# Side-chain replacements in a nanobody directed at a Rap1a immunity protein domain

The target is a Rap1a immunity protein domain-containing protein from Alphaproteobacteria.

Target sequence: MMKFNKSLFCMVLTLSAQGLQAQDSEGMKLTSDGRFPMVEELCGLVIGDAFAKLTMLKRQNGSPMSEVMADALDADKTFGLSGTMREMVIDAYERPRFSTKEHRERAVADFANEWMLSCYKAQR

Starting nanobody, numbered sequentially rather than by an antibody scheme: QVQLQESGGGLVQAGGSLRLSCAASGSTELIGSMGWYRQAPGKEREFVAGIIGRVITYYADSVKGRFTISRDNDTVYLQMNSLKPEDTAVYYCAATDGFLVSRPGAVSYWGQGTQVTVSS

All structures and binding outcomes described here are computed, not measured.

## Asp97→Glu

With Asp97→Glu in CDR3, binding is expected to stay level with the starting design, which remains the incumbent. Aspartate forms a salt bridge with target Lys58, whereas the longer glutamate engages that lysine through a backbone hydrogen bond. Binder Leu30 also gains contact with target Leu57, so the changes may offset one another.

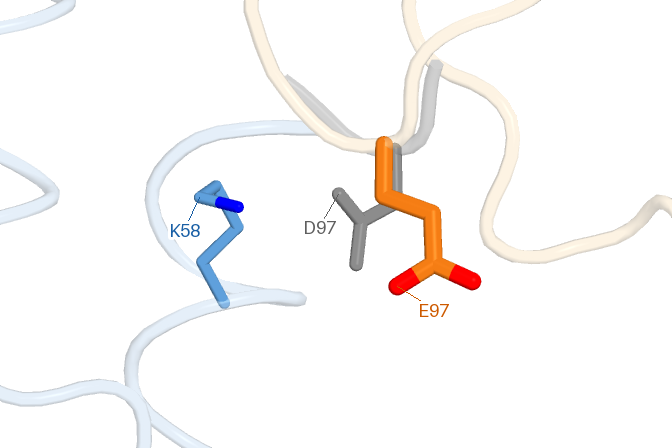
Asp97→Glu beside target Lys58, with the old side chain in gray, the new one in orange and the target in blue. The close-ups each come from a single predicted structure, whose polar contacts are dashed; only those that persist from model to model count as bonds in the text.

## Arg54→Asn

Arg54→Asn in CDR2 registers as a replacement with possibly no effect on predicted affinity, and it is not kept. The arginine makes a salt bridge with target Asp49, while the shorter, neutral asparagine finds no lasting partner. This ion pair therefore appears to contribute little.

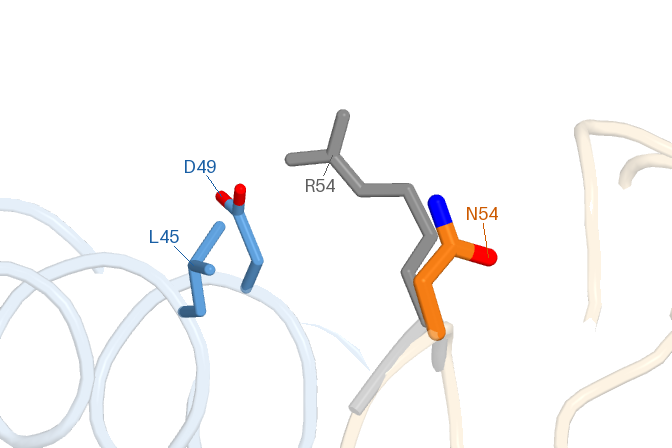
Arg54→Asn with target Leu45 and Asp49.

## Ile56→Trp + Phe99→Ile

The predicted effect of Ile56→Trp + Phe99→Ile is strongly unfavorable for binding, and the incumbent stands. In CDR2, Ile56 rests against target Val46, Ala50, Phe51 and Phe79. In CDR3, Phe99 lies among target Phe51, Leu54, Thr55, Asp71, Ala72 and Met85. The variant cannot be placed reliably on the target. Tryptophan may crowd the first site, or isoleucine may underfill the second, but their effects cannot be separated.

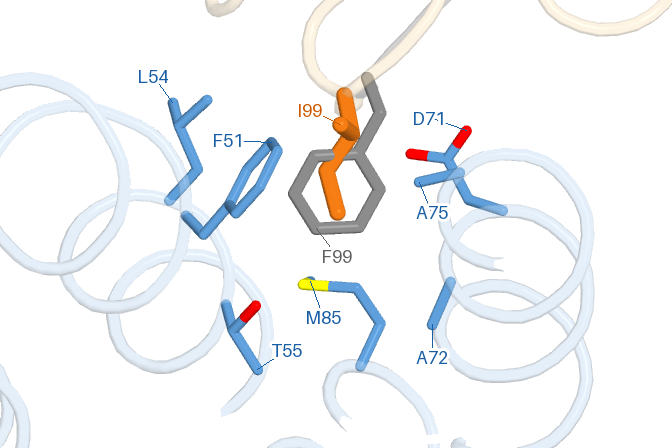
Phe99→Ile with target Phe51, Leu54, Thr55, Asp71, Ala72, Ala75 and Met85.

## Phe99→Trp

Versus the incumbent, the Phe99→Trp variant is predicted to be the stronger binder, and it is carried forward. Tryptophan preserves the contacts of phenylalanine with the target helices, and its indole NH offers a donor that the phenyl ring lacks. A new hydrogen bond to the backbone of target Ala50, together with the larger ring, plausibly explains the gain. Elsewhere, binder Leu30 meets target Leu57, and binder Leu100 meets target Thr78.

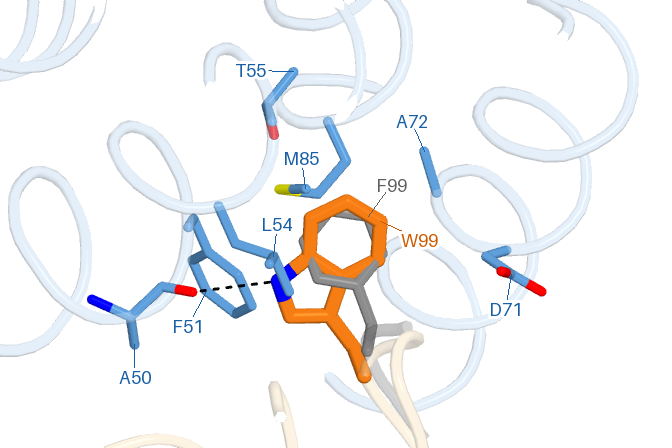
Phe99→Trp among target Ala50, Phe51, Leu54, Thr55, Asp71, Ala72 and Met85.

## Trp99→Gly

Once Trp99→Gly is introduced, binding is expected to fall far below that of the incumbent, so tryptophan stays. Glycine has no side chain to fill the space between target Phe51, Leu54 and Met85 or to reach the Ala50 backbone, and no dependable binding arrangement emerges. The ring seems to act as an anchor, although added loop flexibility may also contribute to the loss.

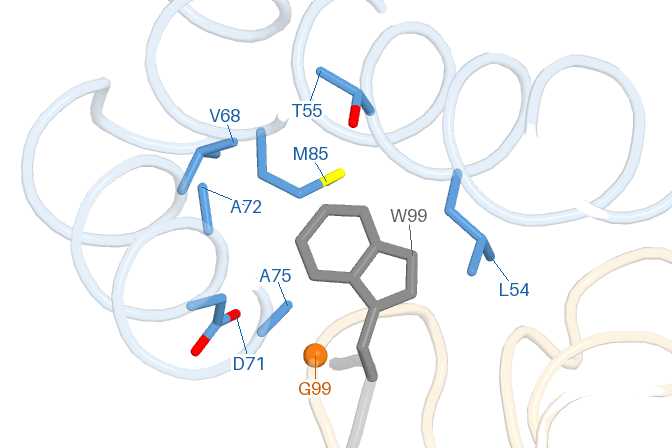
Trp99→Gly with target Leu54, Thr55, Val68, Asp71, Ala72, Ala75 and Met85.

## Asp97→Glu alongside Trp99

In the design carrying Trp99, Asp97→Glu signals a possible gain in computed affinity, and the variant becomes the incumbent. Here Asp97 already engages target Lys58 through a backbone hydrogen bond, and glutamate does the same, so the contacts do not explain the gain. One tentative reason for the contrast with the earlier neutral result is that there is no longer a salt bridge to give up.

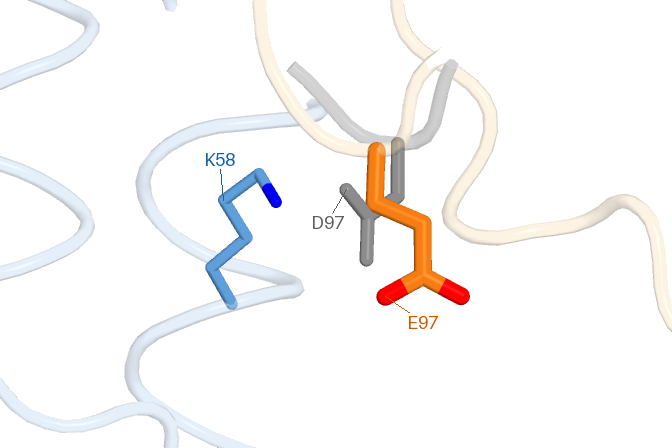
Asp97→Glu next to target Lys58.

## Thr57→Ala

The modelled effect of Thr57→Ala in CDR2 is neutral for binding, and threonine is retained. It only grazes target Lys29, Thr31 and Ser32. Alanine settles against Ser32, while binder Ile52 gains contact with target Phe51. The threonine hydroxyl appears dispensable in this setting.

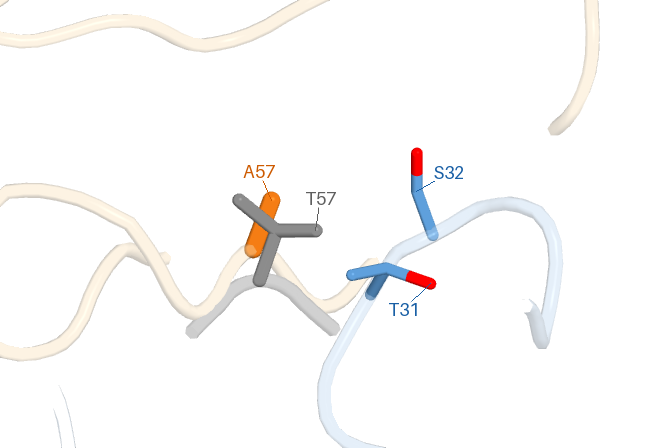
Thr57→Ala near target Thr31 and Ser32.

## Ile56→Tyr

Against the incumbent, the Ile56→Tyr variant is predicted to be a far weaker binder and is discarded. Isoleucine sits on the hydrophobic helical surface of target Val46, Phe51 and Phe79. Tyrosine keeps Phe79 but otherwise lies against the target loop at Lys29 and Leu30, hydrogen bonding to the Lys29 backbone. That bond apparently cannot repay the loss of Val46 and Phe51, which suggests that a compact aliphatic group fits this site better than a large ring.

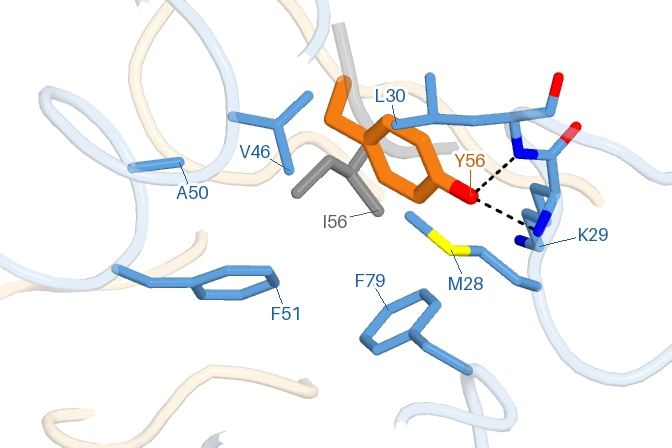
Ile56→Tyr with target Lys29, Leu30, Val46, Phe51 and Phe79.

## Arg54→Glu

After Arg54→Glu, binding is expected to match that of the incumbent, which is unchanged. In this background the arginine merely brushes target Leu45, and glutamate makes no persistent contact. Tolerance of a full charge reversal suggests that the position is peripheral.

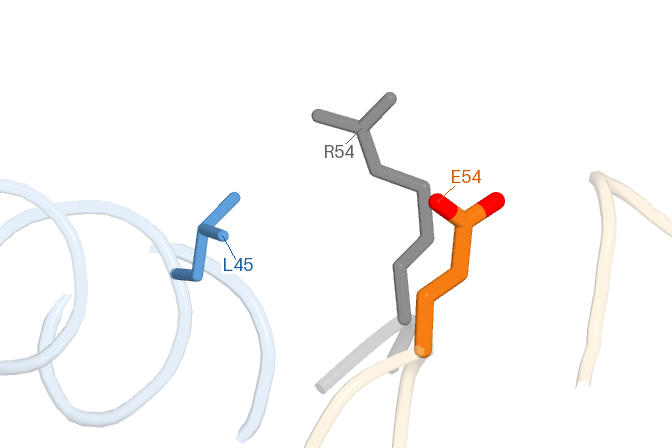
Arg54→Glu near target Leu45.

## Arg54→Ser

Arg54→Ser points to no appreciable change in predicted affinity and is not adopted. The small polar serine gives up the glancing contact with target Leu45 and establishes nothing stable in its place. Taken with asparagine and glutamate, it implies that neither length nor charge matters much here.

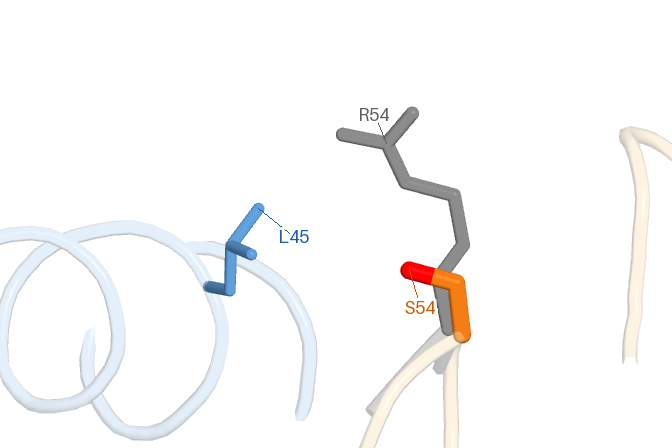
Arg54→Ser near target Leu45.

## Leu100→Pro

Leu100→Pro in CDR3 is computed to be unfavorable for binding, so the incumbent holds. Leucine spans target Asp74, Thr78 and Phe79, but proline reaches only Asp74. The reduced coverage is a likely cause. Proline also restricts the backbone and removes its NH, which could disturb the loop beside binder Trp99.

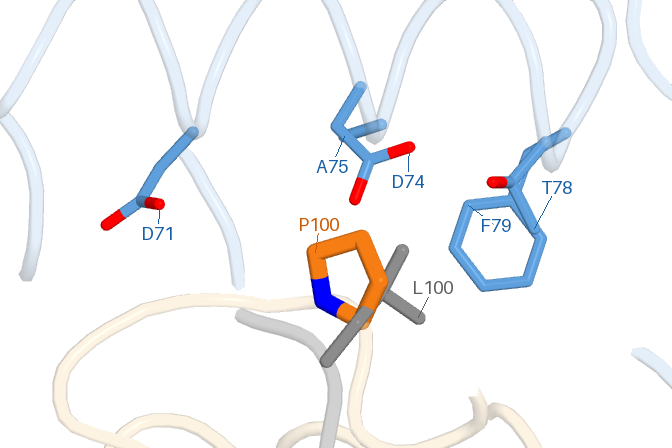
Leu100→Pro with target Asp71, Asp74, Ala75, Thr78 and Phe79.

## Gly98→Gln

Compared with the incumbent, the Gly98→Gln variant is modelled as probably the weaker binder and is set aside. This CDR3 glycine lies just within reach of target Leu54, Lys58 and Asp71. Glutamine presses against Asp71, and binder Trp99 gains contact with target Lys58. Added contacts do not account for a loss; the loop may instead need the small size or backbone freedom of glycine.

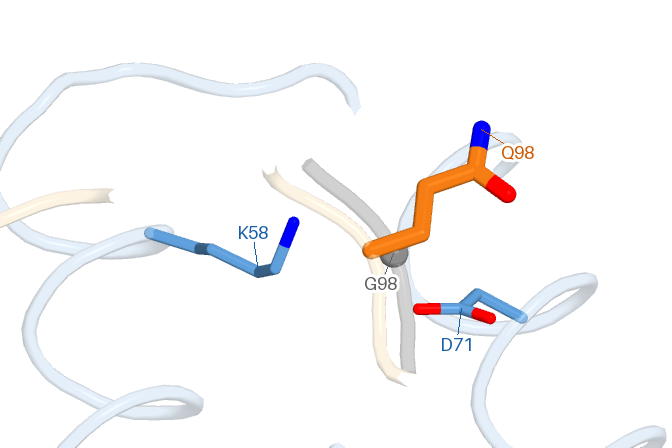
Gly98→Gln with target Lys58 and Asp71.

## Leu100→Phe

With Leu100→Phe in place, binding is expected to decrease relative to the incumbent, and the replacement is dropped. Phenylalanine retains the contacts of leucine with target Asp74, Thr78 and Phe79 and extends to Met28 and Ala75. Touching more of the target thus need not help. A rigid, nonpolar ring may be poorly suited to the polar surface around Asp74 and Thr78.

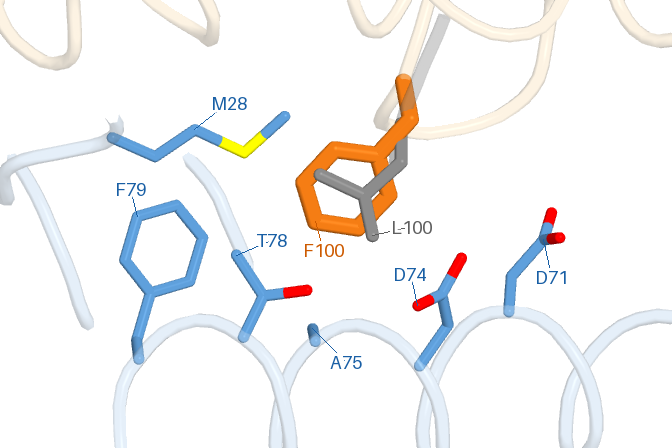
Leu100→Phe with target Met28, Asp74, Ala75, Thr78 and Phe79.

## Thr57→Gln

Thr57→Gln appears to leave predicted affinity where it was, and the incumbent continues. The light contacts of threonine with target Lys29, Thr31 and Ser32 shrink to a marginal one with Ser32. Binder Ile52 gains target Phe51 and binder Tyr59 gains target Ser32, without evident benefit. As with alanine, side-chain identity seems to matter little.

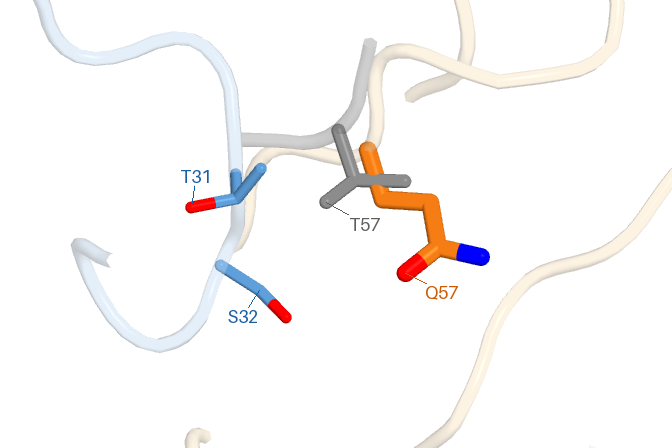
Thr57→Gln near target Thr31 and Ser32.

## Leu30→Trp + Leu100→Asn

The predicted effect of Leu30→Trp + Leu100→Asn is strongly favorable for binding, and the pair enters the incumbent. In CDR1, Leu30 contacts only target Leu57, whereas the broad tryptophan ring covers Leu57, Lys58 and Asn61. In CDR3, asparagine stays against target Thr78 and Phe79, as leucine did, and its amide forms hydrogen bonds with Asp74 and Thr78.

Elsewhere, binder Ile52 gains target Phe51, binder Val55 gains target Thr31 and Val46, and binder Trp99 loses target Thr55. Wider coverage at position 30 and a better polar match at position 100 are both plausible causes, but neither replacement is examined alone.

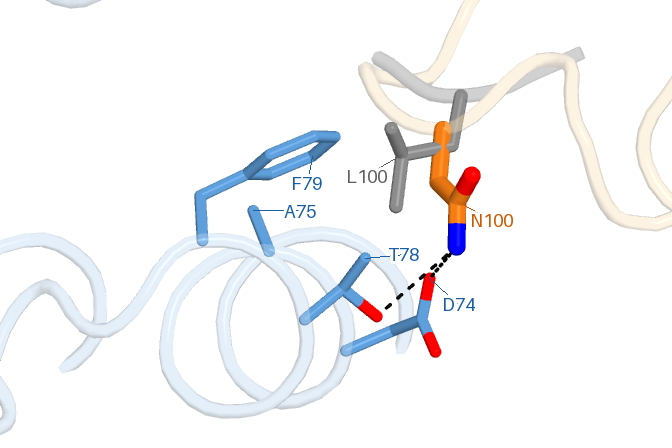
Leu100→Asn with target Asp74, Ala75, Thr78 and Phe79.

## Gly32→Ala + Arg103→Asn

Relative to the incumbent, the Gly32→Ala + Arg103→Asn variant is predicted to bind more weakly, and neither replacement is kept. In CDR1, glycine skims target Leu54, and alanine adds only a faint contact with Ala50. In CDR3, Arg103 lies against target Asp74, forms a salt bridge with it and hydrogen bonds to Thr78, while the short, uncharged asparagine scarcely reaches Asp74.

Binder Trp99 regains target Thr55 but loses Ala75, and binder Glu29 and Val55 lose target Leu57 and Thr31, respectively. The missing arginine interactions offer a natural explanation, although a cost from Ala32 cannot be excluded.

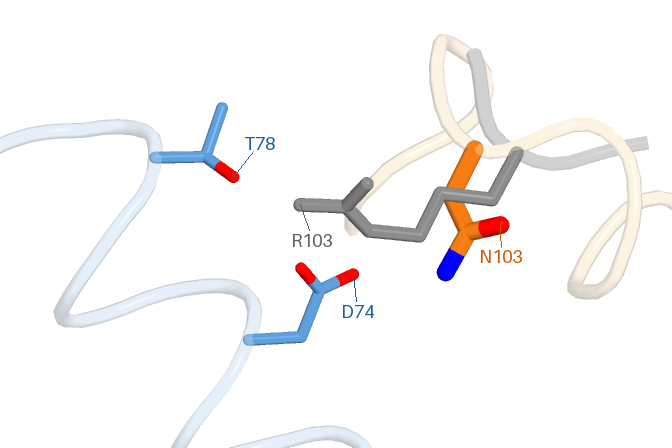
Arg103→Asn with target Asp74 and Thr78.

## The design with Leu30→Trp + Asp97→Glu + Phe99→Trp + Leu100→Asn

The best design overall carries these four replacements. It is predicted to bind far better than the starting nanobody, and its interface is modelled with confidence.

Final sequence: QVQLQESGGGLVQAGGSLRLSCAASGSTEWIGSMGWYRQAPGKEREFVAGIIGRVITYYADSVKGRFTISRDNDTVYLQMNSLKPEDTAVYYCAATEGWNVSRPGAVSYWGQGTQVTVSS

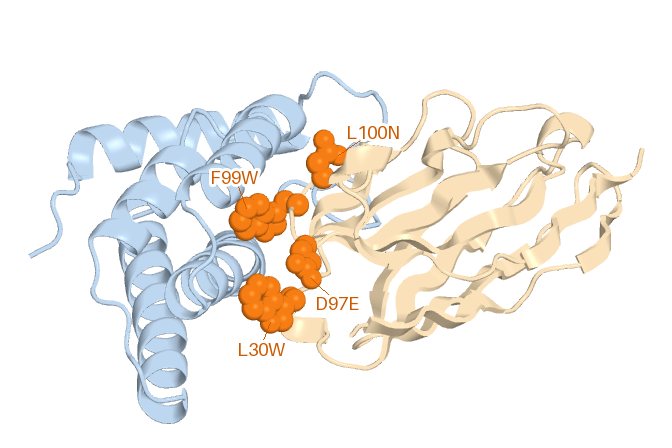
The whole final complex, with the target in pale blue, the binder in pale orange and the side chains that differ from the start as orange spheres.

The predictions favor a binder built around two hydrophobic sites. Position 99 calls for a large aromatic side chain, preferably tryptophan, which lies among target Phe51, Leu54, Asp71, Ala72, Ala75 and Met85 and hydrogen bonds to the Ala50 backbone. Position 56 is best served, among the residues tried, by the compact isoleucine, set against target Met28, Val46 and Phe51. Binder Ile52, Val55 and Tyr58 extend this patch over target Leu45 and Phe79.

Around these sites, the favored design meets target Asp74 and Thr78 with the polar Asn100 and the positively charged Arg103. It covers target Leu57, Lys58 and Asn61 with the aromatic Trp30, although support for Trp30 and Asn100 applies only to the pair. Glutamate is preferred at position 97 once Trp99 is present. Binder positions 54 and 57 tolerate every replacement tried, even though Thr57 hydrogen bonds to the backbone of target Lys29 in the final model.

The predictions argue against glycine at binder position 99, tyrosine at 56, glutamine at 98, and proline or phenylalanine at 100. They also disfavor Ile56→Trp + Phe99→Ile and Gly32→Ala + Arg103→Asn as pairs. Added bulk appears to pay only where its shape and polarity suit the surface beneath it.